# Designing a minibinder for a Pseudomonas type III secretion protein

Target, a type III secretion protein from Pseudomonas: MNDIDAWVQWWALPWRYAHPHWQILDASPALLRNQHAGASKSLGIAPCLPCAPTTSLMQLALAQPAHYDALLQRVERICRTTPSAARDDTQRLWCQRLARALHPQDWLEPADDPLQLLRAWLEPPVWQRLRLRFAPARIETLEQKPVPAISSAKLRTLWQTVLWHTRAGDEGHNHADTPHD

Starting binder: MFYFFFGKNSEKKIKSLDKAEDEFDEAYDAFKKKYGKKGSKKFEKARKLIKEIIKNFKKLVKDNKDEFDDD

Co-folded model of the target and the binder:
Amino acid sequence: MNDIDAWVQWWALPWRYAHPHWQILDASPALLRNQHAGASKSLGIAPCLPCAPTTSLMQLALAQPAHYDALLQRVERICRTTPSAARDDTQRLWCQRLARALHPQDWLEPADDPLQLLRAWLEPPVWQRLRLRFAPARIETLEQKPVPAISSAKLRTLWQTVLWHTRAGDEGHNHADTPHD
Amino acid sequence: MFYFFFGKNSEKKIKSLDKAEDEFDEAYDAFKKKYGKKGSKKFEKARKLIKEIIKNFKKLVKDNKDEFDDD
Repeated sequence: MNDIDAWVQWWALPWRYAHPHWQILDASPALLRNQHAGASKSLGIAPCLPCAPTTSLMQLALAQPAHYDALLQRVERICRTTPSAARDDTQRLWCQRLARALHPQDWLEPADDPLQLLRAWLEPPVWQRLRLRFAPARIETLEQKPVPAISSAKLRTLWQTVLWHTRAGDEGHNHADTPHD
Repeated sequence: MFYFFFGKNSEKKIKSLDKAEDEFDEAYDAFKKKYGKKGSKKFEKARKLIKEIIKNFKKLVKDNKDEFDDD
């Protein structure tokens, strides 16, 4: 299956990729009615065609669950790094530079889930599908708060940079220029 | 515009995808006329990708009728 086949399957049938705790209709085809429409409605997913995805968005949508944890931990550290602090050997240099450029210290309150920043960046149809990759209890809690009001340009820079640095699988070995979309 | 799956069966869903493709082709042709081949080169790649997406969508619906038939 090529990447476009996988993207389309994910977009149209995102519950196939869902975290196991989601309550998804699981009945034999002979007994089902409104299977696609019913699943979409119960999960809060509006039916629509995708826009043409970037490579980064396709890779994000189709990533393994452990990859999301790593991405979110990275983003959390970037937002909670003090720009004036002495160098921290536990932080990669590109993360410290990104924190200085974006000044993201007020984007997350101490108890906030860093997944809010992914929700803030993604268009609603993408978020409606991608949130299924996470536990439903986590999403329920997260969506009780309003979407963070952060500049779309700053969110784009954050996520494009983070996704670029993590797509190589072994970050920090190559100090290439700042990525572009 | 975002409600392309209102049809109750796979055939109606495929027809909606065909209609969406026709509307996209019409919009792209108008865009190309306005900005020319050179001005539209960046968007030709996106056009081809979107058309490939629609074709894969139709194939997915055809191959999984039980999952897409809402009757």

All structures and outcomes here are computed rather than measured, so real binding may differ.

## Trial 1

Q: In the binder's second helix, E52 touches target I4, and F57 contacts target V8, W11, A12, L49 and P50. What does E52I/F57I do?

A: The variant is predicted to bind more weakly than the starting design, which remains the running best. I52 only grazes target I4, and I57 keeps just target V8. Isoleucine probably cannot span this hydrophobic patch.

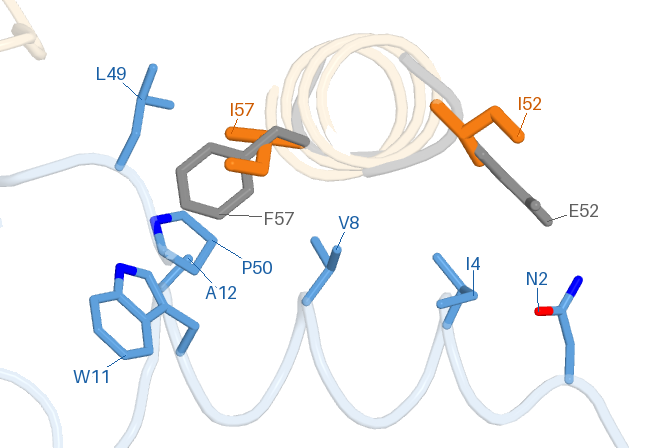
E52I/F57I near target I4, V8 and P50, with old side chains gray, new ones orange and target residues blue. Only one of the repeated predictions is pictured each time, with dashes for its possible hydrogen bonds; the text goes by what most predictions agree on, which may be fewer bonds.

## Trial 2

Q: Binder F4, in the N-terminal loop, rests on target C48, while A46 in helix 2 has no stable contact. How does F4M/A46I fare?

A: It is predicted to be neutral and is not kept. M4 lies against target L49 and I46 brushes target A52, perhaps just trading one greasy contact for another.

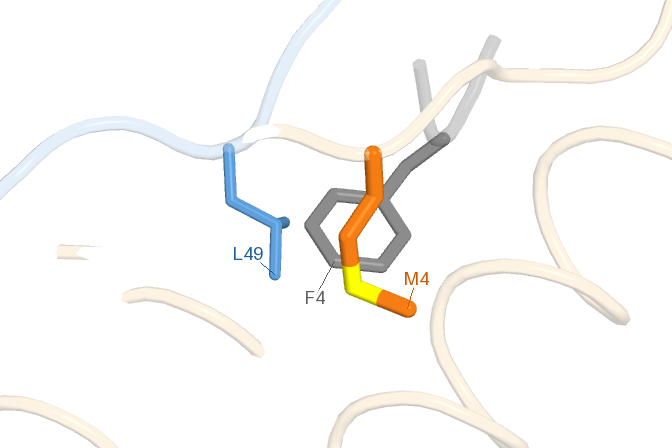
F4M beside target L49.

## Trial 3

Q: In the binder's tail, D70 hydrogen-bonds to the backbone of target N34 through A37, and D71 grazes target R33 and N34. Binder I54 has no lasting contact. What follows from I54L/D70L/D71H?

A: A weaker binder is expected. The pose shifts, and none of the new residues holds the target. Leucine's side chain cannot accept hydrogen bonds, which may loosen the tail.

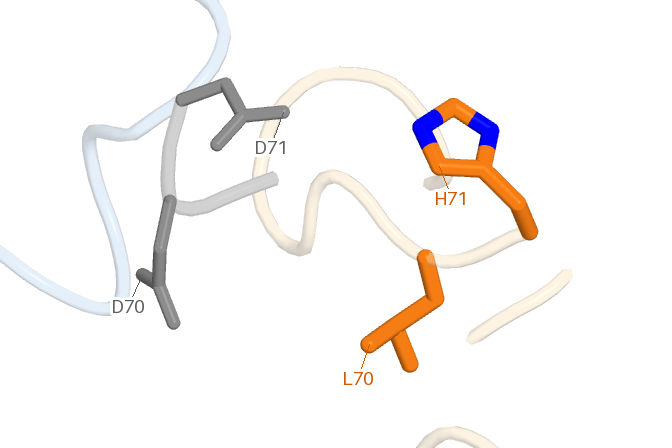
D70L/D71H, with no target residue close enough to draw.

## Trial 4

Q: Binder F57 covers the patch around target V8, and D66 in the tail skims target Q35. What about F57Q/D66E?

A: Binding is predicted to be far weaker, with no reliable pose. A polar amide in the hydrophobic patch is the likelier culprit.

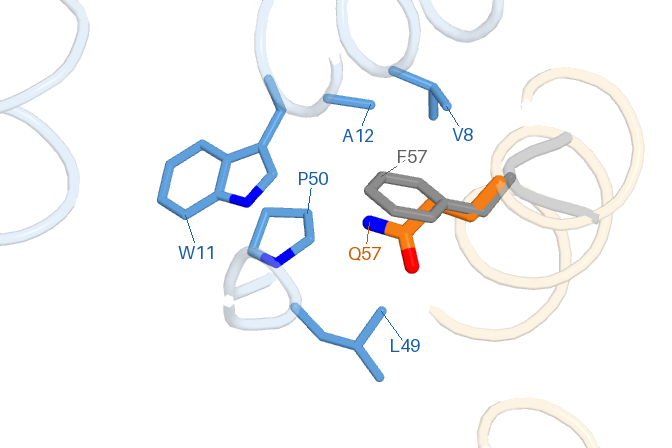
F57Q overlaid on the earlier pose, among target V8, W11, A12, L49 and P50.

## Trial 5

Q: Binder M1 makes no stable contact, F4 touches target C48, and N56 in helix 2 meets target V8. What does M1S/F4L/N56S bring?

A: It is predicted to bind more tightly and becomes the running best. S56 keeps target V8 and hydrogen-bonds to target D5, while S1 and L4 hold nothing steadily. A short hydroxyl may suit that carboxylate, though no swap is isolated.

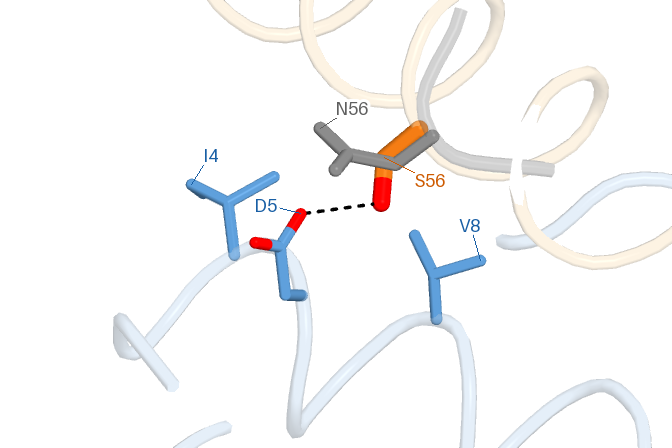
N56S beside target I4, D5 and V8.

## Trial 6

Q: Binder S16 in helix 1 has no steady partner, and D70 bonds to the backbone of target H36 and A37. How does S16Q/D70A compare?

A: The pair is predicted to be deleterious. Q16 finds no partner, and A70 merely brushes target N34. Losing the carboxylate's hydrogen bonds probably outweighs binder E67's added contacts with target L13 and W15.

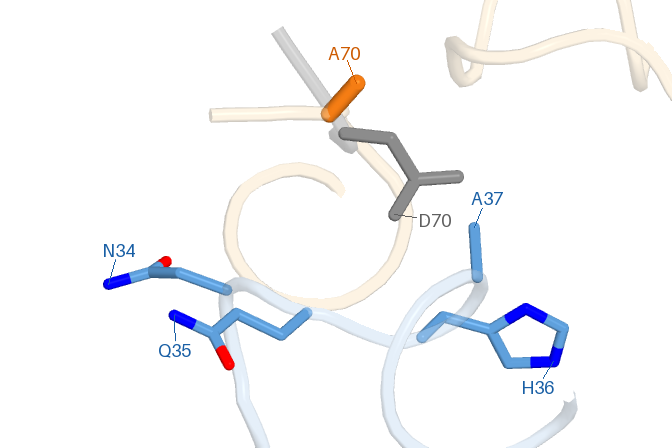
D70A beside target N34, Q35, H36 and A37.

## Trial 7

Q: In the binder's N-terminal loop, F2 leans on target C48 and Y3 has no lasting contact. What happens with F2I/Y3P?

A: This is expected to be a stronger binder, and it becomes the running best. I2 and L4 now form backbone hydrogen bonds with target L49 and P47, respectively, and pack against that loop, although binder F57 loses target W11 and L49. P3 only skims target P47 and C48. Branched isoleucine and rigid proline may favor an extended segment suited to this pairing.

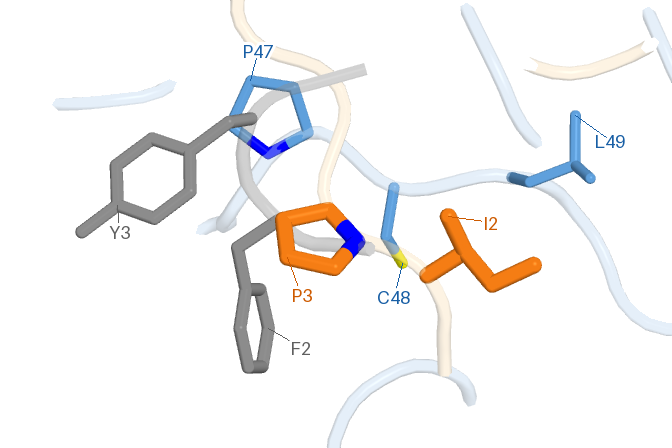
F2I/Y3P along target P47, C48 and L49.

## Trial 8

Q: In binder helix 1, L17 grazes target L49 and A20 rests on it. The binder's own L49 contacts target I4 and A52. What does L17K/A20P/L49A do?

A: Much weaker binding is predicted. K17 and P20 lose contact, A49 only brushes target A52, and the pose shifts, breaking both N-terminal backbone bonds. Lost hydrophobic bulk and a helix-breaking proline could each contribute.

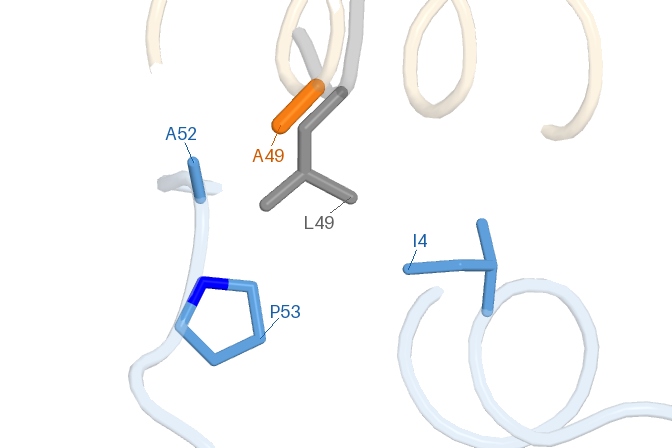
Binder L49A near target I4, A52 and P53.

## Trial 9

Q: Binder I2 pairs with target L49. In the tail, E67 touches target L13, forms a salt bridge with target R16 and shares a backbone bond with target H36. How does I2T/E67D fare?

A: It is predicted to bind more weakly. T2 disengages, binder L4 loses its backbone bond, and D67 retains only the salt bridge. Threonine may be too polar here, and aspartate too short.

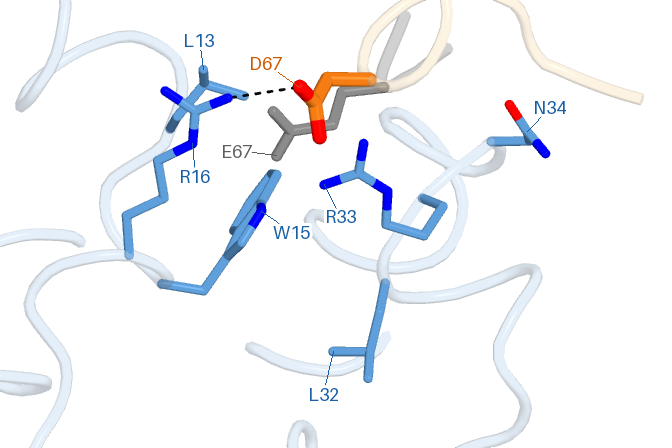
E67D near target L13, W15 and R16.

## Trial 10

Q: Binder P3 skims target P47 and C48, and F57 contacts target V8, A12 and P50. What comes of P3E/F57V?

A: The expected result is a weaker binder. E3 grazes target C48, V57 loses target A12, and binder I2's backbone bond disappears. A floppier loop and an underfilled patch are both plausible causes.

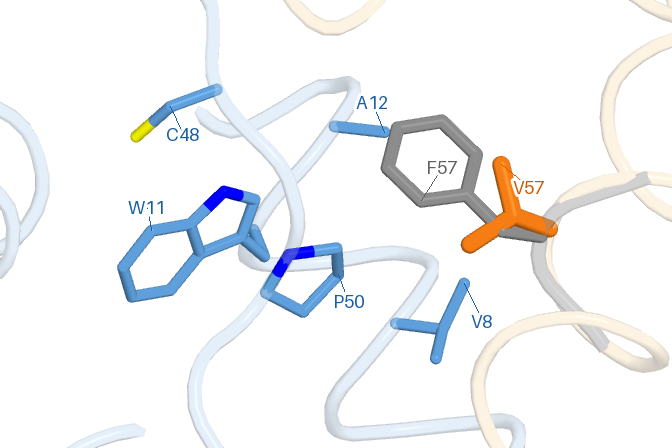
F57V near target V8, A12 and P50.

## Trial 11

Q: Binder E26 in helix 1 has no stable contact, while D70 holds the backbone of target H36 and A37. What about E26K/D70A?

A: These swaps are predicted to be deleterious. K26 engages nothing, and A70 makes a backbone hydrogen bond to target R33 instead. The same outcome with two different companion swaps points toward the missing aspartate.

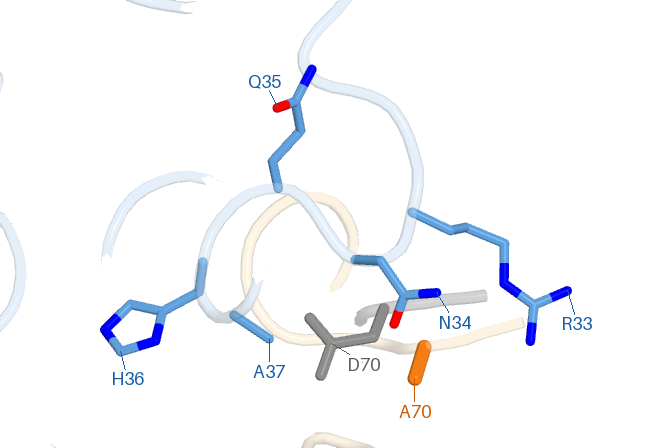
D70A alongside target R33 through A37.

## Trial 12

Q: Binder L4 lies along target P47, C48 and L49. Binder E67 pairs with target R16, and F68 touches target L13 and H36. What does L4Q/E67Y/F68V do?

A: It is predicted to bind far more weakly, and no dependable pose emerges. Giving up a greasy side chain, a charge and an aromatic ring may undermine both ends of the binder at once.

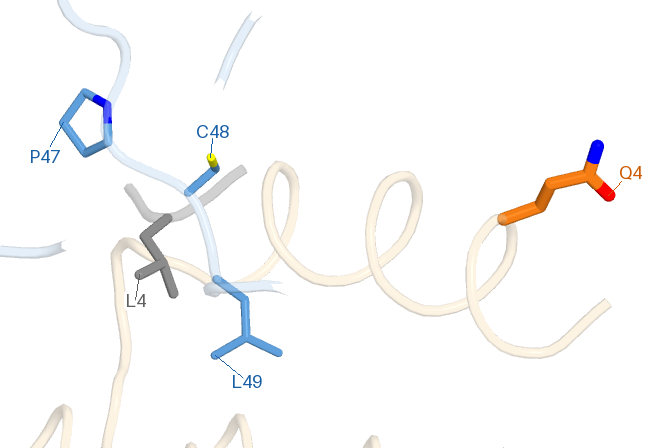
L4Q overlaid on the earlier pose, beside target P47, C48 and L49.

## Trial 13

Q: Binder I53 and F57, a helical turn apart, both contact target V8 and P50, with F57 also reaching target A12. How does I53L/F57I compare?

A: Weaker binding is predicted. L53 adds target I4, but I57 misses target A12, and binder L4 and F6 lose their packing against target P47. Again, a smaller residue seems a poor substitute for the ring.

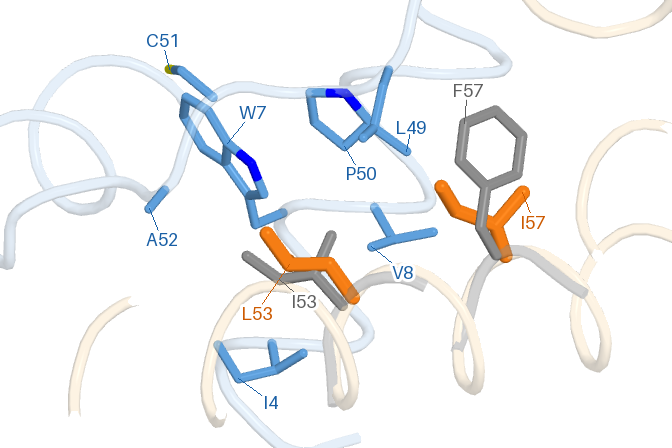
I53L/F57I near target I4, W7, V8 and P50.

## Trial 14

Q: Binder I2 and L4 grip the target's P47–L49 loop through backbone and side chains. What follows from I2L/L4H?

A: The variant is expected to be a weaker binder. Neither new residue keeps a steady contact, though binder L17 and F57 pick up target L49. The pairing may depend on isoleucine's shape, leucine's hydrophobicity at position 4, or both.

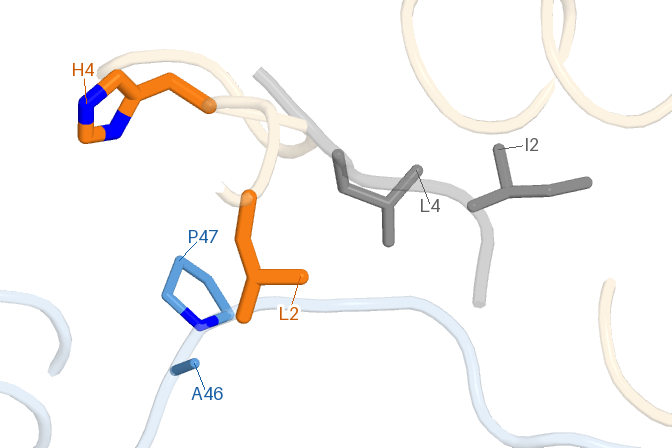
I2L/L4H near target A46 and P47.

## Trial 15

Q: Binder P3 lightly touches target P47 and C48, and K42 in helix 2 has no stable contact. What does P3K/K42G bring?

A: The change is predicted to be deleterious. Neither new residue engages the target, and binder I2 and L4 lose their backbone bonds. Proline probably shapes this segment, although glycine could also destabilize the helix.

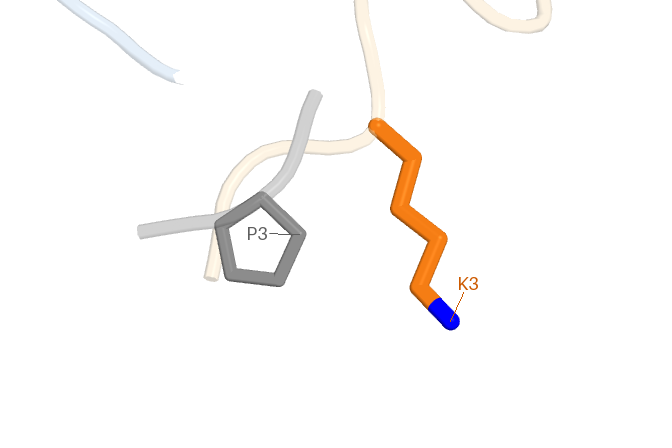
P3K, with no target residue close enough to draw.

## Trial 16

Q: Binder K8, in the N-terminal loop, has no steady partner, and the terminal D71 grazes target R33. How does K8G/D71N fare?

A: Tighter binding is predicted, making this the running best. N71 forms a backbone hydrogen bond with target R33 and binder F68 regains target A12, while binder E67 loses its bond to target H36. The tail may sit better, but G8, despite having no stable contact, could also matter.

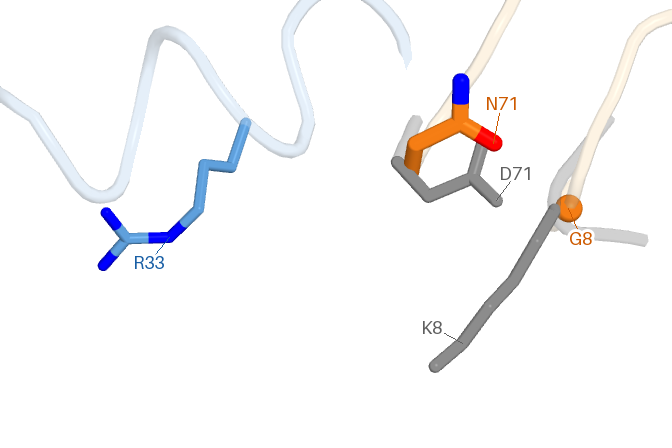
K8G/D71N, with target R33.

## Trial 17

Q: Binder A46 brushes target A52, and D69 in the tail has no lasting contact. What happens with A46D/D69S?

A: It is predicted to bind more weakly. D46 packs against target A52 and S69 gains a backbone bond with target N34, but binder K13, A20 and F68 each lose a contact. A charge beside nonpolar alanine may be costly, though the contacts give no clear explanation.

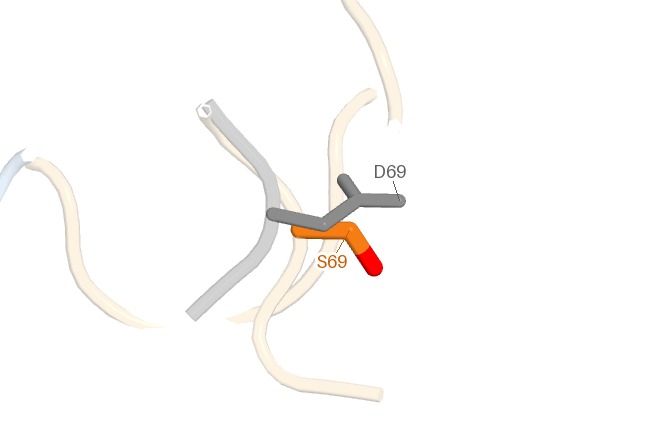
D69S, with no target residue close enough to draw.

## Trial 18

Q: Binder S56 bonds to target D5, L60 contacts target V8, Q9 and L13, and E67 pairs with target R16. What does S56A/L60F/E67W do?

A: A far weaker binder is expected. F60 adds target A12 and W67 adds target W15 and H36, but the bonds to target D5 and R16 vanish, as do both N-terminal backbone bonds. Extra bulk apparently cannot replace these polar links.

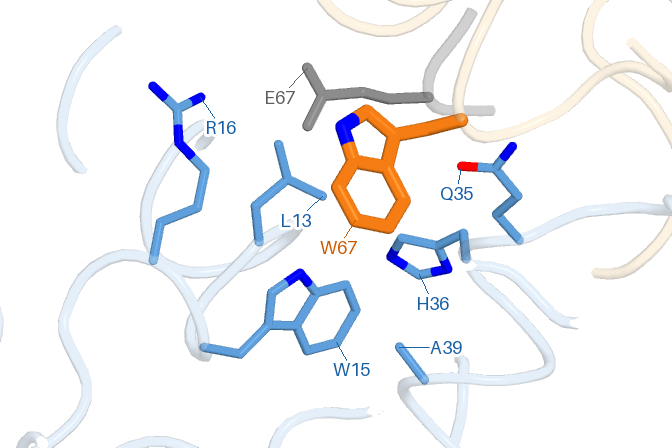
E67W near target L13, W15, R16 and H36.

## What the target wants

The overall best comes from trial 16 and carries M1S/F2I/Y3P/F4L/K8G/N56S/D71N. It is predicted to bind far more tightly than the starting design.

Final binder: SIPLFFGGNSEKKIKSLDKAEDEFDEAYDAFKKKYGKKGSKKFEKARKLIKEIIKSFKKLVKDNKDEFDDN

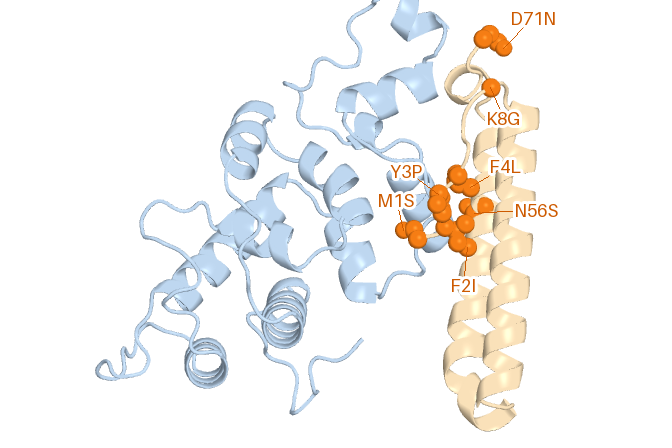
The final complex, with the target pale blue, the binder pale orange and changed side chains as orange spheres.

The predictions favor three anchors, though the swaps were always tested in groups. At the binder's N-terminus, hydrophobic I2 and L4 flank a rigid P3 and pair with the target's P47–L49 loop. On binder helix 2, aliphatic L49, I53 and L60 and aromatic F57 cover the surface around target I4, V8, A12 and P50, while the small hydroxyl of S56 reaches target D5. In the binder's tail, E67 supplies a long acidic side chain for target R16, F68 a ring for target L13 and H36, D70 a carboxylate for the backbone of target H36 and A37, and N71 a backbone bond to target R33.

The predictions argue against polar residues at binder positions 2 and 4, replacing P3, a smaller or polar residue at 57, proline within helix 1, and trading E67 or D70 for nonpolar side chains.